Side-chain requirements for an antibody Fv directed at LasR

The site considered here on LasR, a transcriptional activator from Pseudomonas, posed a mixed chemical problem. Its largely helical surface placed tryptophan, leucine and isoleucine beside charged and amide side chains, so a binder had to cover nonpolar groups while accommodating their polar neighbours. All structures and binding outcomes described here came from computation, not measurement.

The target sequence was: MNLQRRQTPDVNADQPIHLTPREREVLLWCAYGKTSWEIGQIVGCKESTVNFHVSNILRKFAVNTRVAAVIKAIRYGMLNNQ

The starting Fv was: VH: QVQLVQSGAEVKKPGSSVKVSCKASGYNFNMHHISWVRQAPGQGLEYLGYILPIVDSTNYNEKFKGRVTITADKSTSTAYMELSSLRSEDTAVYYCARSSYINGLYTPLAVWGQGTMVTVSS VL: DVVMTQSPLSLPVTLGQPASISCRSSQSLVYSNGVNLLNWFQQRPGQSPRRLIYRASNRDSGVPDRFSGSGSGTDFTLKISRVEAEDVGVYYCMQWSQDPYTFGQGTKLEIK

Antibody residues are marked HC (heavy chain) or LC (light chain), and unmarked residues belong to LasR. Numbering is sequential along each chain. Each step was compared with the parent sequence, meaning the best design up to that point.

In step 1, the effect of LC Tyr101Phe on predicted binding was a large reduction. This CDR-L3 tyrosine had only grazed Ile42, yet the variant could not be placed reliably on LasR. The mutation removed just a hydroxyl, and the target contacts did not explain its cost. Tyrosine was kept.

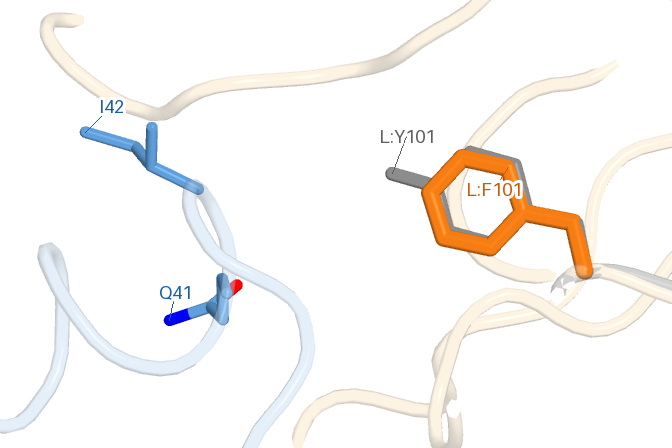
LC Tyr101Phe is overlaid on the parent pose near Gln41 and Ile42, with the old side chain gray, the new one orange and LasR residues blue. Here and below, any dashes link polar atoms that lie close in one sampled model; the description keeps to bonds found in a majority of the models.

In step 2, the HC Ser57Arg variant had far lower predicted affinity than the parent sequence. The CDR-H2 serine had hydrogen-bonded to Glu25 and the Pro21 backbone, whereas arginine gave no dependable model of the complex. Although arginine can pair with glutamate, it was probably too long for this space, and serine stayed.

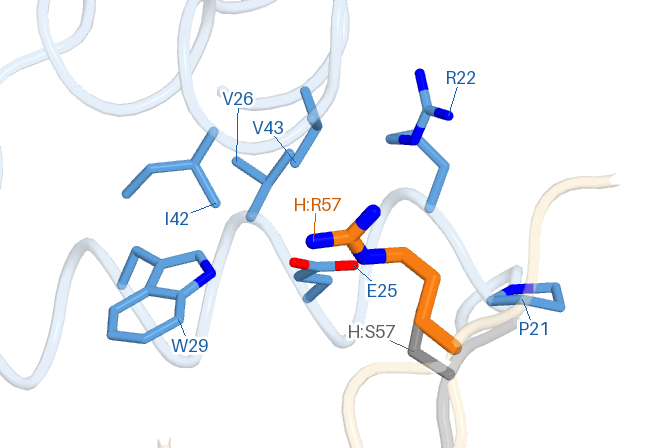
HC Ser57Arg is overlaid on the parent pose near Pro21, Arg22 and Glu25.

For step 3, our calculations indicated that HC Ser57Thr favored complex formation. Threonine exchanged the serine's hydrogen bonds for packing against Pro21 and Arg24, suggesting that its added methyl group made a useful fit. Elsewhere, HC Val55 reached Leu79 and LC Asn33 gained a hydrogen bond to Gln41, while Trp37 lost its backbone bond to LC Tyr31 and its contact with LC Val35. This variant became the parent sequence.

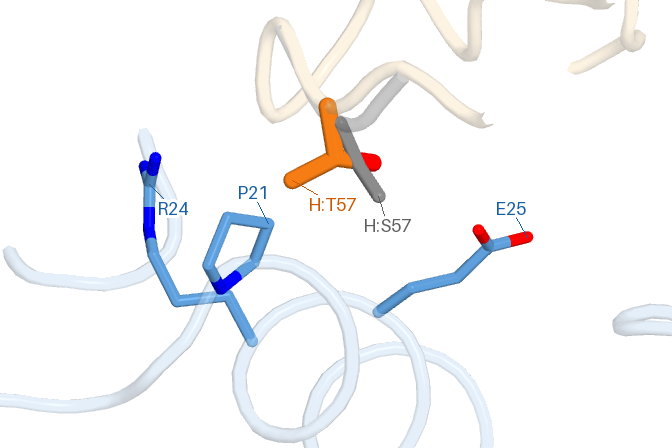
HC Ser57Thr is shown with Pro21, Arg24 and Glu25.

The predicted effect of LC Asn33Asp in step 4 was a steep loss of binding. The CDR-L1 asparagine had rested against Trp37 and hydrogen-bonded to Gln41, but the variant's placement was uncertain. Aspartate has nearly the same shape, so the likely causes were the missing amide donor and the cost of stripping water from a charge. Asparagine was retained.

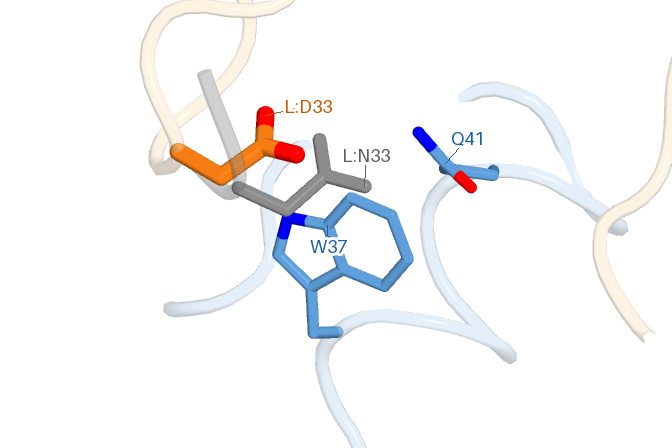
LC Asn33Asp is shown with Trp37 and Gln41.

In step 5, HC Tyr50Asn gave a much lower computed affinity than the parent sequence and was dropped. The CDR-H2 tyrosine had both lain against Glu25 and hydrogen-bonded to it, and no trustworthy complex emerged after the mutation. Asparagine can also donate hydrogen bonds, but it presumably lacked the reach and surface of the ring.

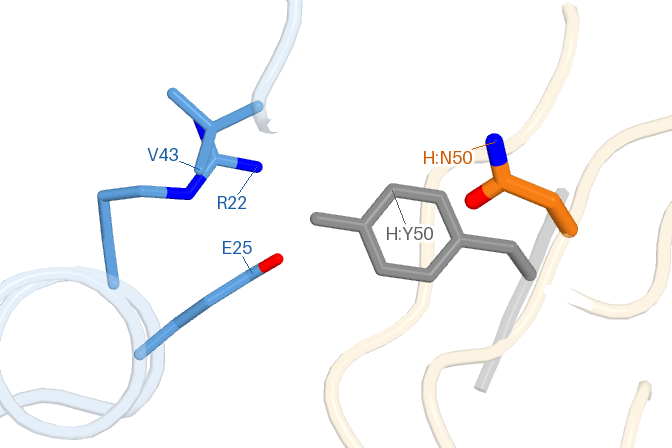
HC Tyr50Asn is shown with Arg22, Glu25 and Val43.

Calculations for step 6 indicated that HC Tyr101Gly strongly disfavored complex formation. This CDR-H3 tyrosine had packed against Trp29, and the glycine variant had no well-defined binding mode. Removing the ring probably uncovered the tryptophan and may also have loosened the loop. The parent sequence was unchanged.

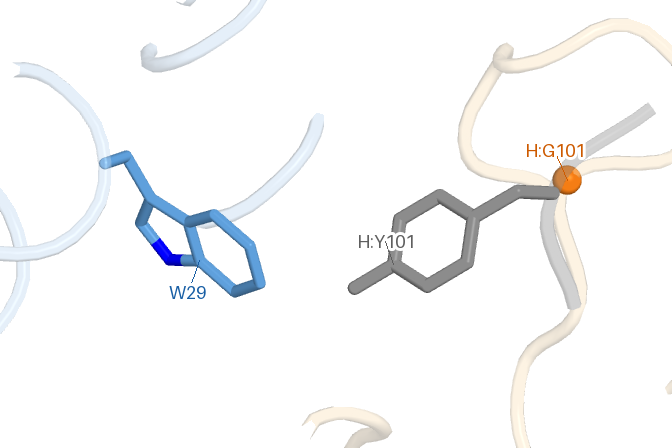
HC Tyr101Gly is overlaid on the parent pose beside Trp29.

In step 7, the effect of HC Asn59Ser on modelled binding was a large reduction. The CDR-H2 asparagine had hydrogen-bonded to Arg22, and the variant could not be positioned with confidence. The shorter serine may have supported that contact poorly in this particular background. Asparagine remained.

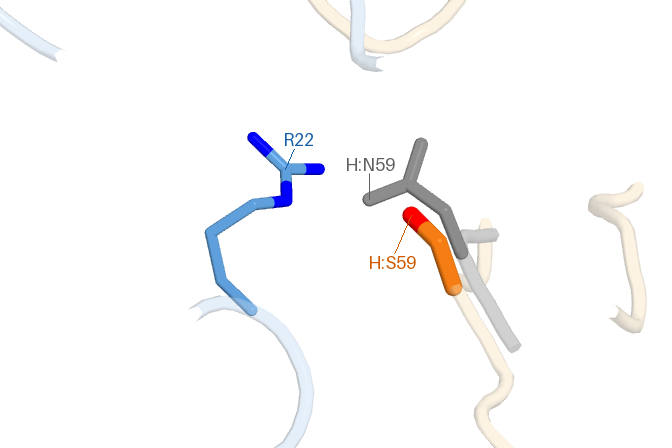
HC Asn59Ser is shown with Arg22.

In step 8, the HC Tyr101Phe variant had higher predicted affinity than the parent sequence. Phenylalanine preserved the contact with Trp29 and added one with Ile42. A ring without a hydroxyl plausibly sat more easily against these hydrophobic side chains, having no polar group to satisfy. The mutation was carried forward.

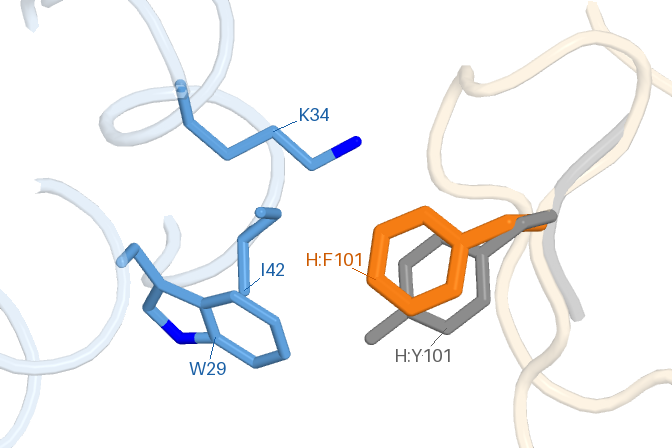
HC Tyr101Phe is shown with Trp29, Lys34 and Ile42.

For step 9, our calculations indicated that HC Gly104Arg was roughly neutral toward complex formation. This CDR-H3 position hydrogen-bonded to Lys34 through its own backbone both before and after, which may explain why so different a side chain was tolerated. HC Phe101 also came into contact with Lys34, but glycine was kept.

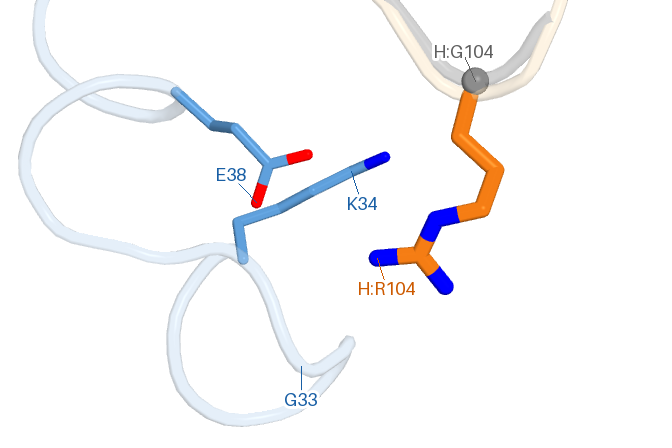
HC Gly104Arg is shown with Gly33, Lys34 and Glu38.

The effect of LC Tyr31Ser in step 10 was a reduction in predicted binding. The CDR-L1 tyrosine had covered Trp37, Gly40 and Gln41 while hydrogen-bonding to the backbones of Cys45 and Glu47. Serine merely brushed Gln41. A new backbone hydrogen bond between LC Asp99 and Gly44 apparently could not make up for the loss, and tyrosine stayed.

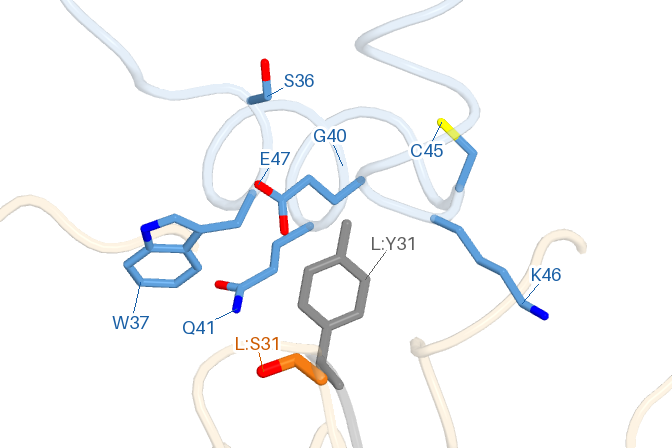
LC Tyr31Ser is shown with Trp37, Gly40, Gln41, Cys45 and Glu47.

In step 11, HC Val55Trp gave lower computed affinity than the parent sequence and was set aside. The CDR-H2 valine had contacted Leu28 and Leu79, and tryptophan kept both while adding Arg24 and Met78. The contacts alone did not account for the decline, although the bulky indole may have fitted with some strain.

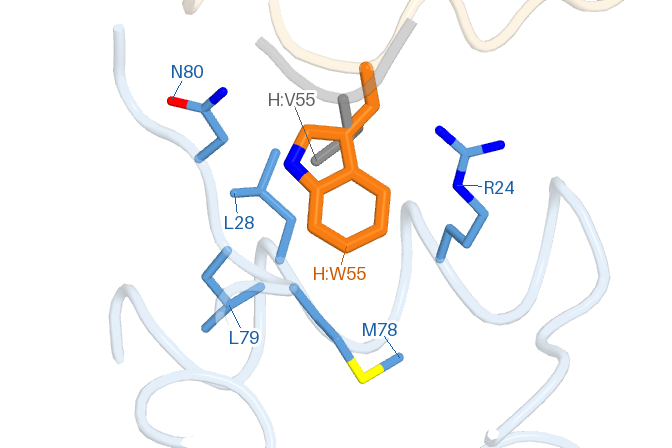
HC Val55Trp is shown with Arg24, Leu28, Met78 and Leu79.

Calculations for step 12 indicated that LC Asp99Met favored complex formation. The CDR-L3 aspartate had made only marginal contact with Gly44, whereas methionine formed a backbone-to-backbone hydrogen bond with it. HC Asn59 also gained a bond to the Val43 backbone, and LC Ser32 packed against Glu47. Because the Gly44 bond involved no side chain, the benefit may have been indirect, with loss of the charge letting the loop settle closer. This variant became the parent sequence.

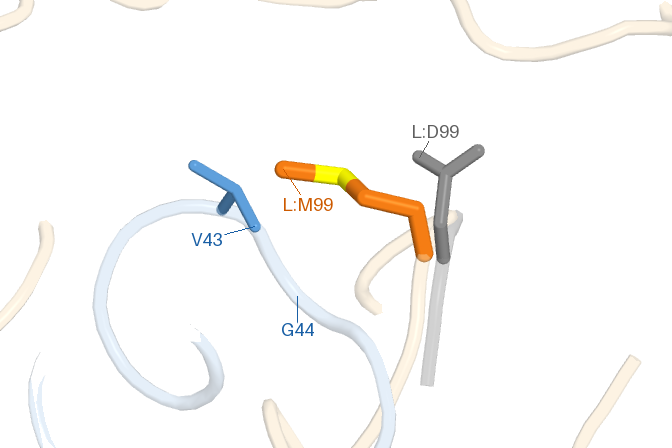
LC Asp99Met is shown with Val43 and Gly44.

Step 13 applied HC Asn59Ser to the updated parent sequence, and its effect on predicted binding was about neutral. Asparagine had lain against Arg22 and bonded to the Val43 backbone. Serine instead hydrogen-bonded to Arg22, while LC Met99 gained packing against Gly44. The contrast with step 7 suggested that the intervening mutations had made the interface less reliant on this asparagine, which was nonetheless kept.

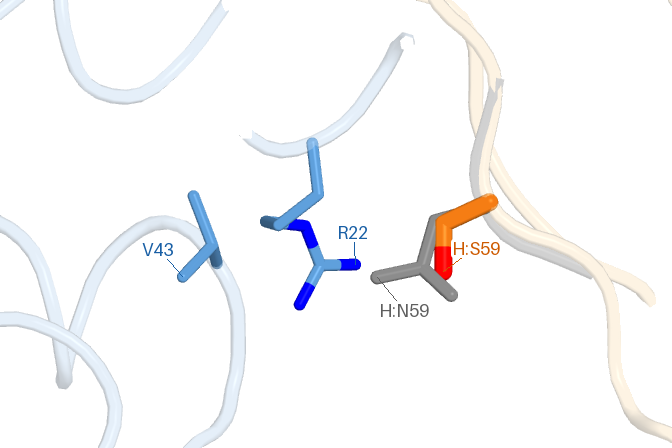
HC Asn59Ser is shown with Arg22 and Val43.

In step 14, the HC Met31Ile variant had a predicted affinity similar to that of the parent sequence. The CDR-H1 methionine had rested on Trp29 and Tyr32, which the shorter, branched isoleucine only skimmed. Close packing from this position therefore seemed to contribute little. Methionine remained.

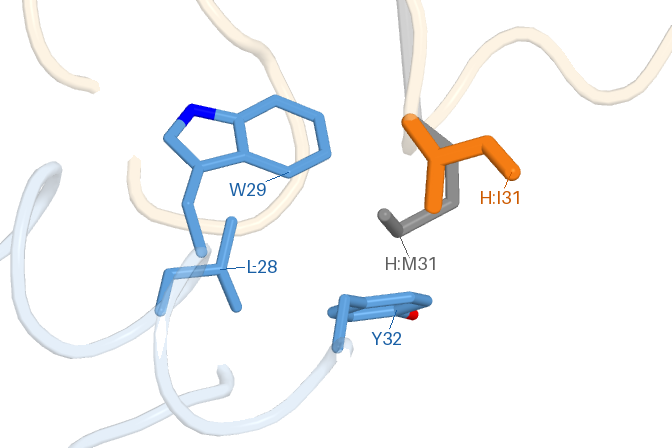
HC Met31Ile is shown with Leu28, Trp29 and Tyr32.

For step 15, our calculations indicated that HC Thr57Met strongly disfavored complex formation. Methionine still touched Pro21 but traded Arg24 for Arg22 and Glu25. Meanwhile, HC Tyr50 lost its packing against Glu25, and both HC Leu52 and HC Val55 lost Leu28. The long side chain appeared to displace its CDR-H2 neighbours, consistent with the result for arginine. Threonine was retained.

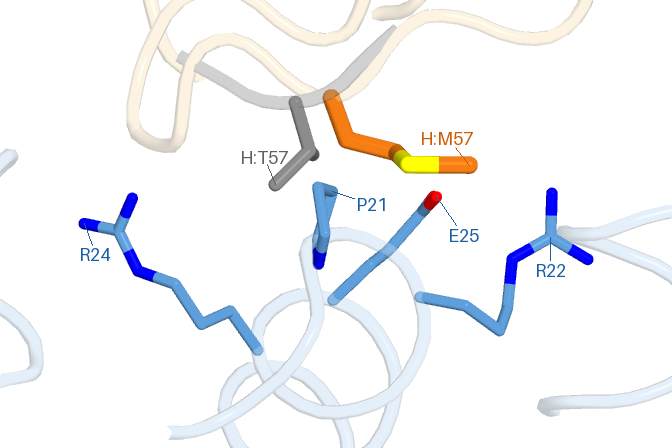
HC Thr57Met is shown with Pro21, Arg22, Arg24 and Glu25.

Step 16 repeated HC Gly104Arg, now alongside LC Met99, and the effect on modelled binding was essentially neutral. The backbone bond to Lys34 persisted. Arginine brought its positive charge close to that lysine without an evident net penalty, but it was not adopted.

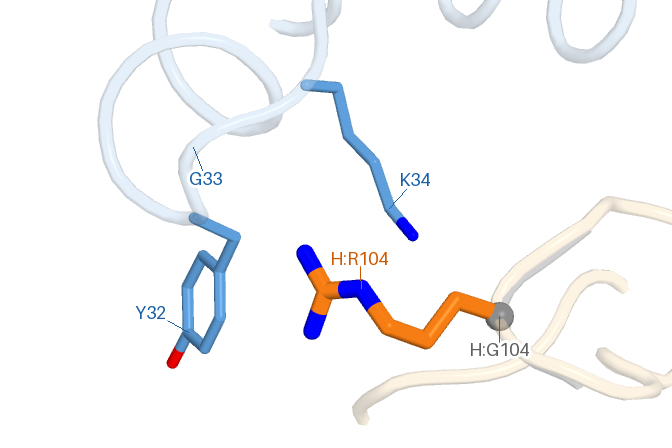
HC Gly104Arg is shown with Tyr32, Gly33 and Lys34.

In step 17, LC Tyr31His gave a computed affinity close to that of the parent sequence. Histidine still covered Trp37, Gly40 and Gln41 and bonded to the Cys45 backbone, and it added a hydrogen bond to Gln41. Contacts with Lys46 and Glu47 disappeared, as did the bond from the HC Val55 backbone to Arg24. Taken with the serine result, this suggested that a ring able to hydrogen-bond was sufficient. Tyrosine stayed.

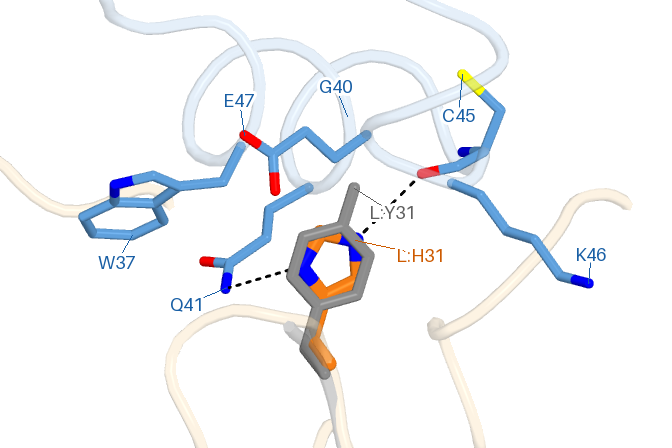
LC Tyr31His is shown with Trp37, Gly40, Gln41, Cys45, Lys46 and Glu47.

Calculations for step 18 indicated that HC Phe101Pro strongly disfavored complex formation. Phenylalanine had engaged Trp29, Lys34 and Ile42, whereas proline held no consistent contact. HC Ile102 picked up Trp29 and Tyr32, but HC Val55 lost Leu79 and HC Leu105 lost Trp37. Proline probably reshaped the loop as well as removing its aromatic surface, and the mutation was discarded.

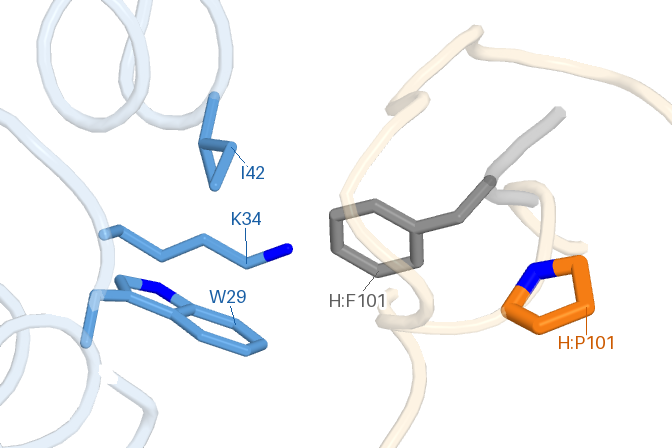
HC Phe101Pro is shown with Trp29, Lys34 and Ile42.

The highest-ranked design of the series combined HC Ser57Thr, HC Tyr101Phe and LC Asp99Met. Its interface was modelled with confidence, and its predicted binding was far better than that of the starting Fv.

Its sequence was: VH: QVQLVQSGAEVKKPGSSVKVSCKASGYNFNMHHISWVRQAPGQGLEYLGYILPIVDTTNYNEKFKGRVTITADKSTSTAYMELSSLRSEDTAVYYCARSSFINGLYTPLAVWGQGTMVTVSS VL: DVVMTQSPLSLPVTLGQPASISCRSSQSLVYSNGVNLLNWFQQRPGQSPRRLIYRASNRDSGVPDRFSGSGSGTDFTLKISRVEAEDVGVYYCMQWSQMPYTFGQGTKLEIK

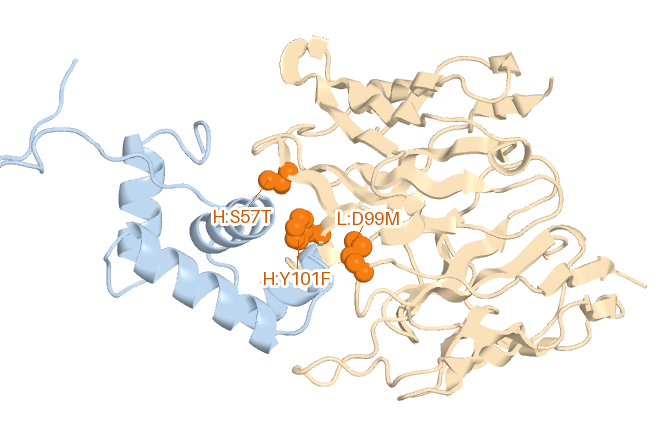
The whole final complex is shown with LasR pale blue, the Fv pale orange and the side chains that differ from the start as orange spheres.

Overall, the predictions favored rings on both tryptophan patches of LasR: a nonpolar phenylalanine at HC 101 against Trp29 and Ile42, and tyrosine or histidine at LC 31 against Trp37 and Gln41. In CDR-H2 they favored compact, branched residues, with HC Thr57 beside Pro21 and HC Val55 on Leu28 and Leu79. The preferred polar partners were HC Tyr50 for Glu25 and LC Asn33 for Gln41. Methionine was preferred to aspartate at LC 99, and tyrosine to phenylalanine at LC 101.

HC 31 and HC 104 tolerated the replacements tried, while tolerance at HC 59 depended on the surrounding sequence. The predictions argued against long side chains at HC 57, tryptophan at HC 55, aspartate at LC 33, and loss of the aromatic ring at HC 50, HC 101 or LC 31.